# A nanobody against a Pseudoalteromonas STAS domain

The target is a STAS domain-containing protein from Pseudoalteromonas, possibly just one domain of it.

Target sequence: MEIVDLNFQFDKNNNRIVFNAECRLSSISQQKAVHSLLQYLSREHVSMFTLDMSVIEILDLSAELFIYQIVKLLKKNKDKCLIIRTNDQSYQQRKLIKNILKIDQNIQLEFV

Starting nanobody: EVQLVESGGGLVQAGGSLRLSCVASGIIISKRPMAWYRQPPGNERDWVATIYKDETLYADSVKGRFTVSRDNAKNTLYLQMNSLEPEDTATYYCWDQRSKIWGQGTLVTVSS

Predicted complex (target, then binder):
């Protein structure tokens, strides 16, 4: 068994995706986990998910794209709903929010 | 034409309870995500709770104190608010995700 220290967590019991403060996802092991979660989100019966990006301080392009892929996937499925936990305290968080709203201007946001 | 009409707001002491109602017309609330938002005085609207199918999600600030529900026969969305705090003072809105329509709001004032 190989233990991988992921830069995000998925709580399957609560359908909650939580990003770490330092969220770099470009490595092969991180991308394997990204792919597995995207497959799960597309196939699972659960209607509602939360995505917590509120503590992100550092992210790479792979992490940005992963967030946008989640938003795109769940927007197009009318049987699913996404709530995003965020803040608007940093330029990086405000940039993420702006780009997410371009994908889905009515996305449900929880500001912490 | 979609209409959402909130009611049940008022003045309540801290620790008290209120139940808000949102009567909908022009849509069937059981077939789409429905949400409660609140706008504290001088602030932006904050997400409070969402109900879709048999699932509910809550903002962390209200979890365990607020309960969203609906009566499908009356096409009415409810928000039961318990253990109210002065920080819960806001205008409360119901929102239909698919039509993007807001209600007019109902004011809740929690006194210390």
């Amino acid at each position: 068994m190989e233990i991988v220290d992921l830069n995000f967590q998925f709580d399957k019991n609560n359908n909650r995706i939580v990003f770490n403060a330092e969220c770099r996802l470009s490595s092969i092991s991180q991308q394997k986990a990204v792919h597995s979660l995207l497959q799960y989100l597309s196939r699972e019966h659960v209607s509602m998910f939360t995505l917590d990006m509120s503590v992100i301080e550092i992210l790479d392009l792979s992490a940005e794209l992963f967030i946008y892929q989640i938003v795109k996937l769940l927007k197009k499925n009318k049987d699913k709903c996404l709530i995003i936990r965020t803040n608007d305290q940093s330029y990086q968080q405000r940039k993420l929010i702006k780009n997410i709203l371009k994908i889905d201007q009515n996305i449900q946001l929880e500001f912490v | 034409e979609v209409q959402l009409v909130e009611s049940g707001g008022g003045l309540v002491q801290a620790g008290g309870s209120l139940r808000l109602s949102c009567v909908a017309s022009g849509i069937i609330i059981s077939k789409r995500p429905m949400a409660w938002y609140r706008q504290p005085p001088g602030n932006e609207r904050d997400w409070v709770a969402t109900i879709y199918k048999d699932e509910t999600l809550y903002a962390d600030s209200v979890k365990g104190r607020f309960t969203v529900s609906r009566d499908n026969a009356k096409n009415t969305l409810y928000l039961q608010m318990n253990s109210l705090e002065p920080e819960d003072t806001a205008t409360y809105y119901c929102w239909d995700q698919r039509s993007k329509i807001w209600g007019q709001g109902t004011l809740v004032t929690v006194s210390s």

The site spans target strands carrying Met48, Cys81, Ile83 and Gln108, and neighbouring loops carrying Asp79 and Asn106. Numbering is sequential along each chain, rather than by an antibody scheme. Every structure and binding verdict here comes from computation, not experiment. Each variant is built on and compared with the current lead, initially the starting nanobody.

## The CDR2 patch

What does Glu55→His in the binder do to the strength of the complex?

Result: It is predicted to weaken it greatly. Glu55 rests against target Met48 and hydrogen-bonds to its backbone. With histidine, no reliable binding arrangement emerges, perhaps because the neutral ring cannot reproduce the carboxylate's bond.

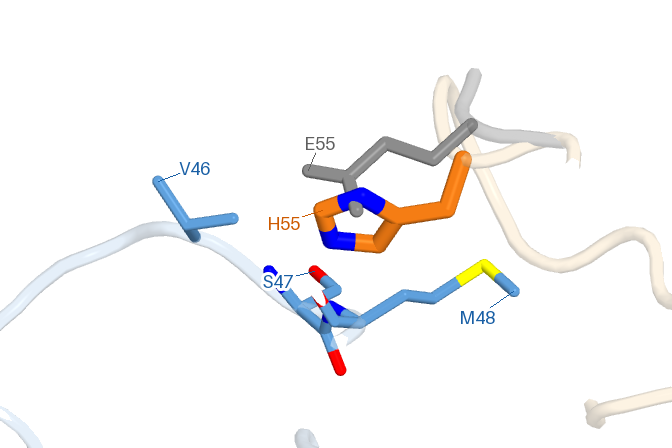
Glu55→His overlaid on the lead's pose near target Ser47 and Met48, with the old side chain gray, the new one orange and target residues blue. Throughout, dashed lines are the polar contacts of just the one model drawn; some don't hold up in repeat predictions, and the text doesn't count them.

Would the variant combining Lys53→Arg, Glu55→Val and Leu57→Trp be a stronger or a weaker candidate for binding the target?

Result: Much weaker, the prediction suggests. In the lead, Lys53 only grazes target Ser47 and Asp79, while Leu57 lies against target Met48 and Ile83. The variant, which also gives up Glu55's carboxylate, cannot be placed with confidence. No single substitution can be blamed yet.

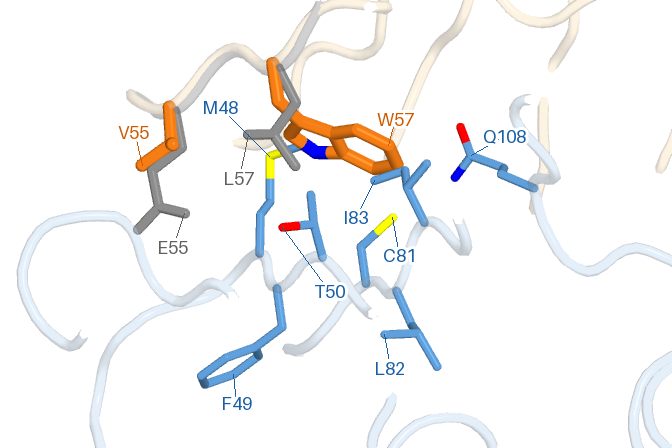
Leu57→Trp and Glu55→Val overlaid on the lead's pose near target Met48, Cys81 and Ile83.

Is Thr50→Ile in the binder affinity-enhancing, affinity-reducing or affinity-neutral?

Result: Strongly affinity-reducing, as modelled. Binder Thr50 touches target Met48 and hydrogen-bonds to target Gln108. Isoleucine keeps the branched shape but adds bulk and lacks the hydroxyl, either of which could explain why no dependable complex emerges.

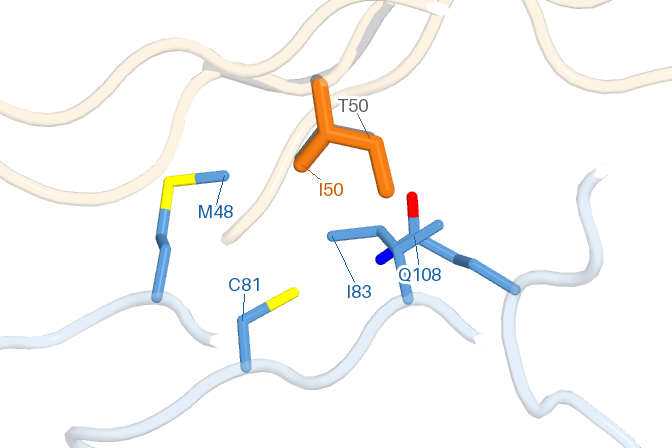
Thr50→Ile overlaid on the lead's pose near target Met48 and Gln108.

Is Tyr52→Arg likely to make the binder stickier toward the target?

Result: No, it is predicted to be far less sticky. Tyr52 nestles against target Ser47, Met48 and Asp79 and hydrogen-bonds to the backbone of target Lys78. Arginine might pair with an aspartate, yet the variant finds no convincing pose. The broad ring probably matters more.

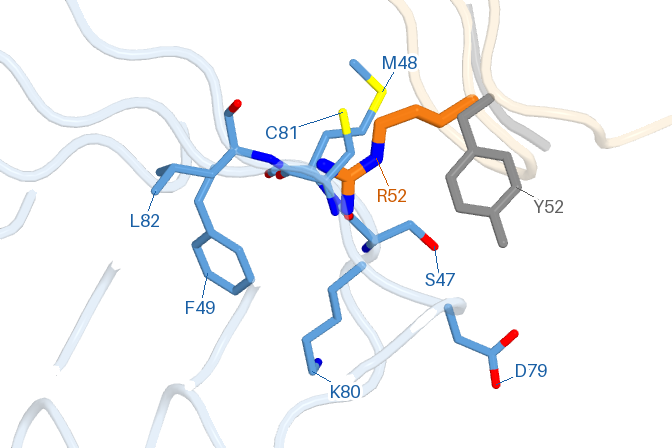
Tyr52→Arg overlaid on the lead's pose near target Ser47, Met48 and Asp79.

Is complex formation with the target favoured or disfavoured by Leu57→Trp alone?

Result: Heavily disfavoured in the model. Leucine's contacts with target Met48 and Ile83 give way to an uncertain placement, possibly because the rigid indole is too wide. This substitution alone could account for the earlier triple variant's decline.

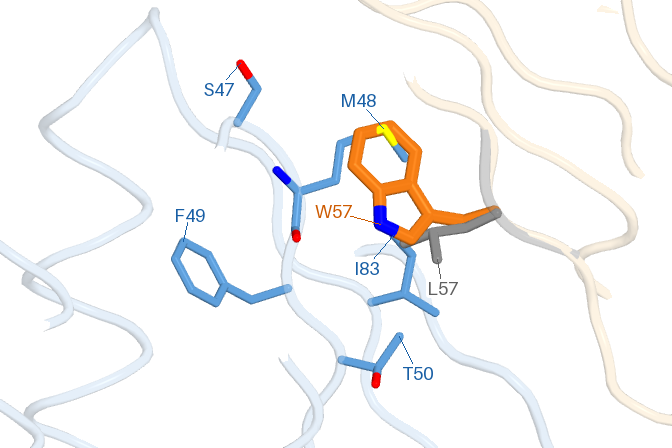
Leu57→Trp overlaid on the lead's pose near target Met48 and Ile83.

## Across the three CDRs

What does Lys100→Ser in CDR3 do to the strength of the complex?

Result: It is predicted to strengthen it, and this variant becomes the current lead. Lysine merely leans on target Asn106, whereas serine hydrogen-bonds to it. Binder Arg98 also gains a bond to the backbone of target Lys78. A short polar side chain seems to suit this loop.

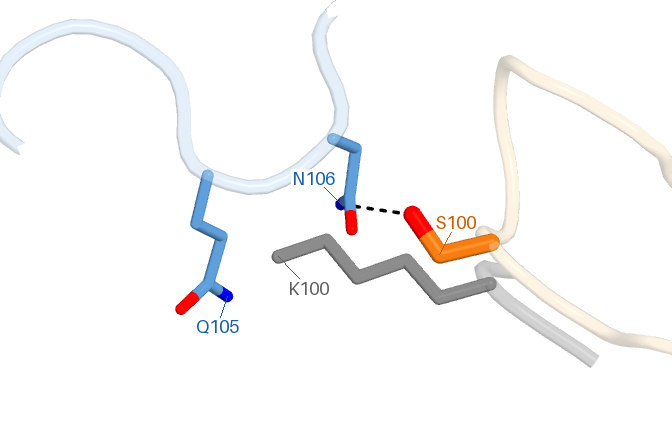
Lys100→Ser beside target Gln105 and Asn106.

Would the Tyr52→Phe variant be a stronger or a weaker candidate for binding the target?

Result: Stronger, by prediction, so Phe52 joins Ser100 in the current lead. Tyrosine's hydrogen bond, by now to the backbone of target Asp79, disappears. Phenylalanine still lies against target Ser47, Met48, Asp79 and Lys80, and adds Cys81, suggesting that the ring's fit outweighs the hydroxyl.

Nearby, binder Lys53 settles against target Asp79 and binder Thr50 leaves target Met48. Binder Gln97 trades its bond to target Gln108 for one from its own backbone to target Asn106.

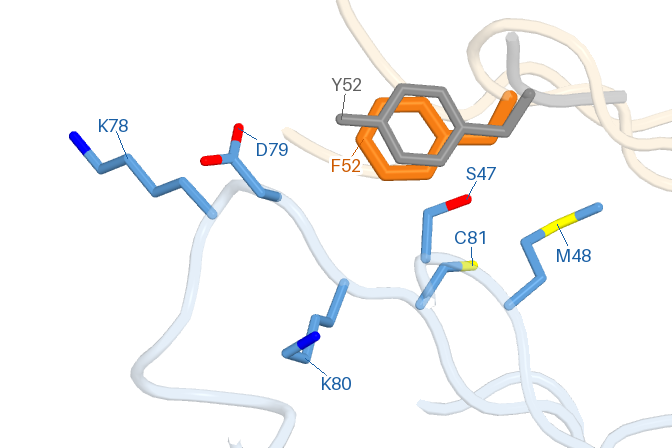
Tyr52→Phe among target Ser47, Met48, Asp79, Lys80 and Cys81.

Is Ile29→Val in CDR1 affinity-enhancing, affinity-reducing or affinity-neutral?

Result: Affinity-neutral in the computation, and the lead keeps Ile29. Neither side chain touches the target steadily. Binder Thr50 regains target Met48 while binder Leu57 loses target Ile83, with little net effect.

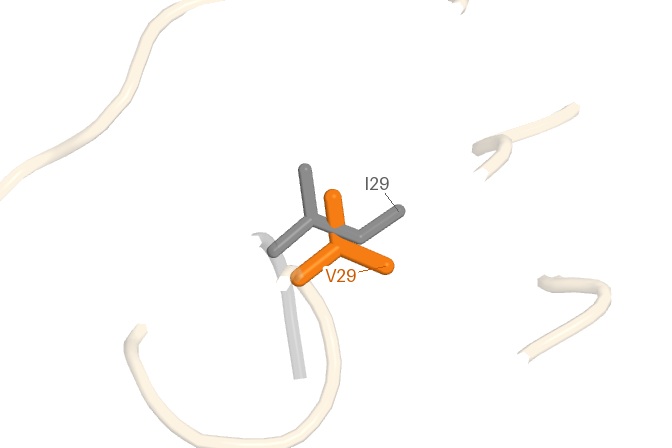
Ile29→Val, with no target residue close enough to be drawn.

Are Phe52→Tyr, Leu57→Ile and Ser100→Gly together likely to make the binder stickier toward the target?

Result: No, much less sticky is the prediction. The binder shifts: Tyr52 leaves the ring's usual site and hydrogen-bonds to target Asp88. Ile57 keeps none of leucine's contacts with target Met48, Thr50 and Ile83, and Gly100 only brushes target Gln108 instead of bonding to Asn106. Binder Lys53 and Glu55 also lose contacts. Tyrosine is tolerated in earlier leads, so it is an unlikely sole cause.

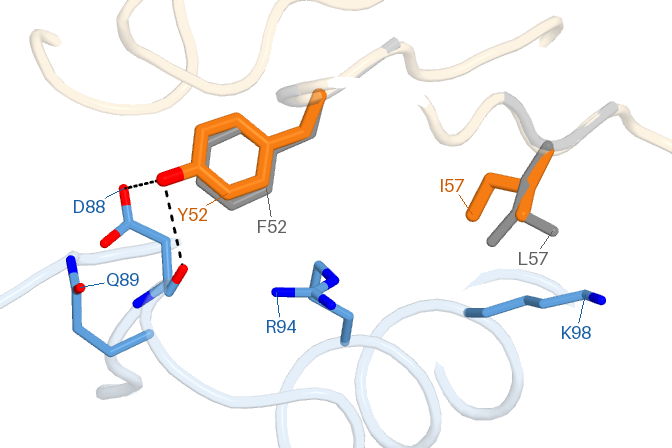
Phe52→Tyr and Leu57→Ile, with the old binder overlaid on the new pose, near target Asp88, Gln89, Arg94 and Lys98.

## CDR2 and its neighbours

Is complex formation with the target favoured or disfavoured by Thr50→Arg in the binder?

Result: Strongly disfavoured, as computed. Threonine sits against target Gln108 and hydrogen-bonds to it, while the arginine variant has no trustworthy pose. Arginine can donate hydrogen bonds too, but is probably too long for this space.

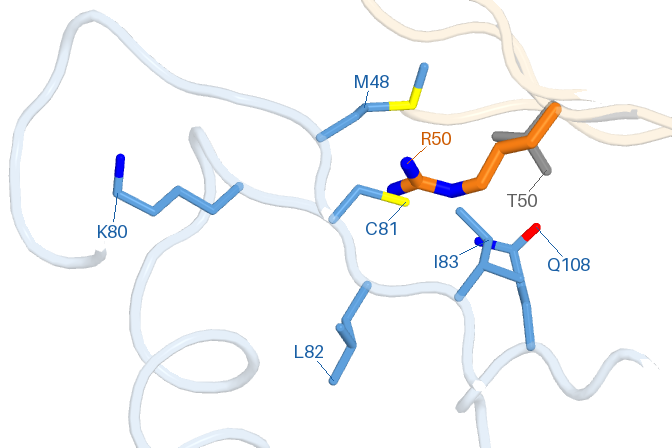
Thr50→Arg overlaid on the lead's pose near target Met48, Cys81, Ile83 and Gln108.

What does Phe52→Ile do to the strength of the complex?

Result: It is expected to weaken it sharply. Phenylalanine spans target Ser47, Met48 and the stretch from Asp79 to Cys81; isoleucine leaves the complex ill-defined. Together with arginine's showing, this suggests that the site needs a flat aromatic ring, not just hydrophobicity.

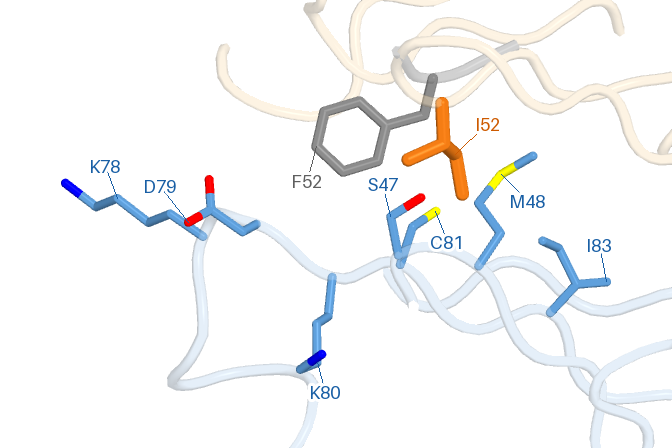
Phe52→Ile overlaid on the lead's pose near target Met48, Asp79, Lys80 and Cys81.

Would the variant combining Pro33→Asp, Lys53→Asn and Leu57→Val be a stronger or a weaker candidate for binding the target?

Result: Far weaker, judging by the model, which cannot settle on a pose. The variant puts a charge where Pro33 meets target Cys81, removes Lys53's salt bridge to target Asp79, and shortens the side chain touching target Met48 and Ile83. Their separate costs are unknown.

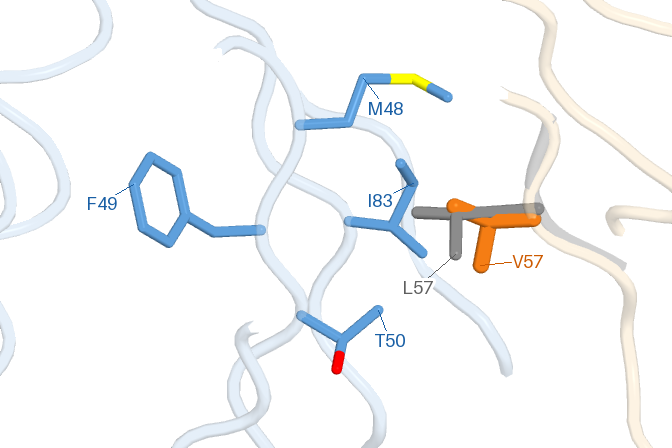
Leu57→Val overlaid on the lead's pose near target Met48, Thr50 and Ile83.

## Facing the Met48 and Gln108 strands

Is the combination of Met34→Ile, Thr56→Val and Leu57→Arg affinity-enhancing, affinity-reducing or affinity-neutral?

Result: Affinity-enhancing by prediction, and all three pass into the current lead. Binder position 34 makes no steady target contact before or after, and position 56 still just skims target Met48. Arg57 keeps leucine's contacts with target Met48 and Ile83, drops target Thr50, and hydrogen-bonds to the backbones of target Asn14 and Met48. Binder Thr50 regains target Met48, while Lys53 packs less against target Asp79. The credit cannot be assigned to one substitution.

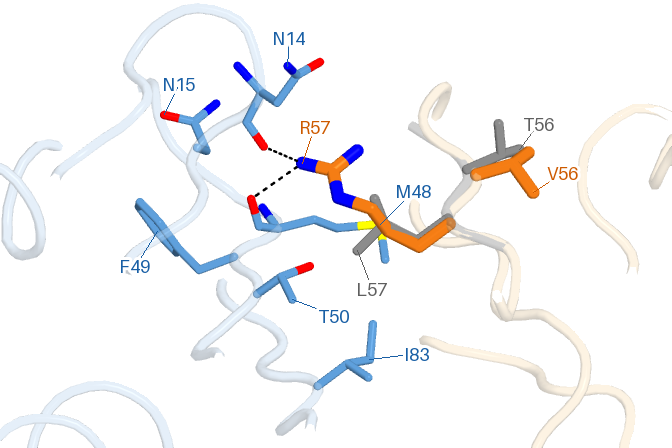
Leu57→Arg and Thr56→Val near target Asn14, Met48 and Ile83.

Is Thr50→Asn likely to make the binder stickier toward the target?

Result: No, it is modelled as much less sticky. Threonine touches target Met48 and Gln108 and bonds to the latter. Asparagine is also small and polar, yet yields no credible complex, so threonine's exact shape seems to matter.

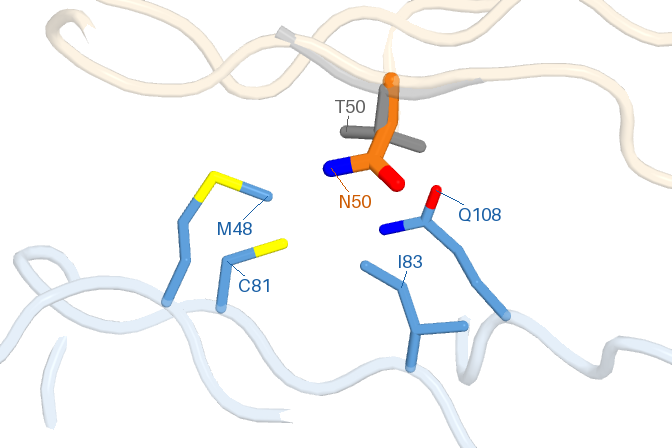
Thr50→Asn overlaid on the lead's pose near target Met48 and Gln108.

Is complex formation with the target favoured or disfavoured by Arg57→Ala?

Result: Neither; predicted formation is about the same, and the lead keeps Arg57. Alanine loses both backbone hydrogen bonds and scarcely reaches target Met48 and Ile83. Arginine's contacts therefore appear dispensable and do not by themselves explain the triple variant's gain.

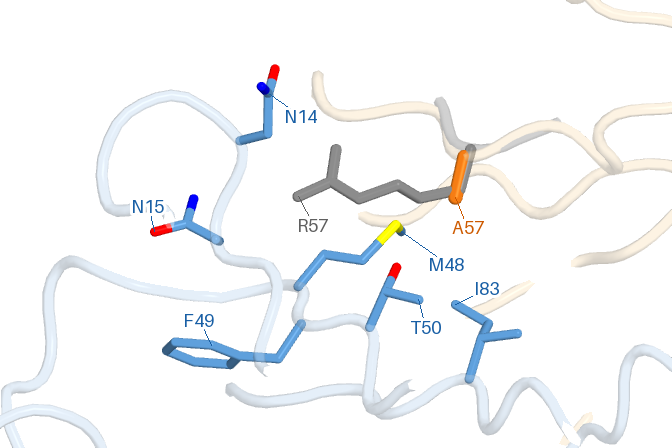
Arg57→Ala near target Asn14, Met48 and Ile83.

What does Thr50→Gln in the binder do to the strength of the complex?

Result: It is predicted to weaken it severely, leaving no well-defined pose. The longer amide apparently cannot replace threonine's fit against target Met48 and bond to target Gln108. Every replacement tried here is larger than threonine and lacks its hydroxyl, so size and bonding geometry remain entangled.

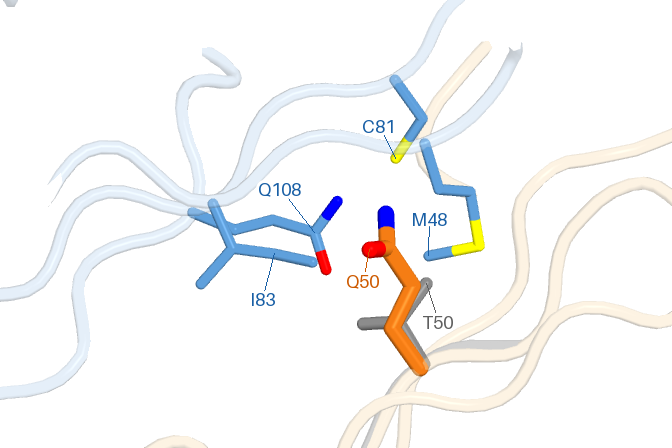
Thr50→Gln overlaid on the lead's pose near target Met48 and Gln108.

## The whole interface

The best design carries Met34→Ile, Tyr52→Phe, Thr56→Val, Leu57→Arg and Lys100→Ser. It is predicted to bind far better than the starting nanobody, with a confidently modelled interface.

Final nanobody: EVQLVESGGGLVQAGGSLRLSCVASGIIISKRPIAWYRQPPGNERDWVATIFKDEVRYADSVKGRFTVSRDNAKNTLYLQMNSLEPEDTATYYCWDQRSSIWGQGTLVTVSS

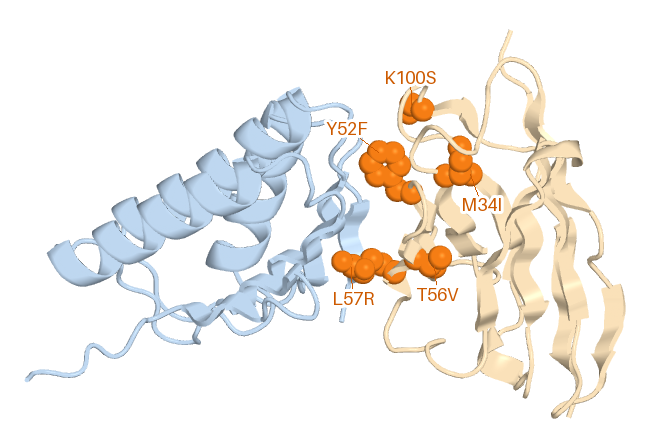
The final complex, with the target pale blue, the binder pale orange and side chains that differ from the start as orange spheres.

The predictions favour a binder with threonine at position 50, bonded to target Gln108, and an aromatic ring at 52, preferably phenylalanine, between target Met48 and the Asp79 loop. They also favour Glu55 at the backbone of target Met48 and a small hydrogen-bonding serine at 100 beside target Asn106. Position 57 accepts long, flexible arginine or tiny alanine.

Other contacts persist without being tested singly: binder Pro33 on target Cys81, Trp47 on target Ile83 and Glu110, Trp95 on target Asn106 and Gln108, and Asp60 in a salt bridge with target Arg85. Binder Lys53 pairs with target Asp79 in the final model.

The predictions argue against enlarging binder Thr50, removing the ring at 52, putting histidine at 55 or placing tryptophan at 57.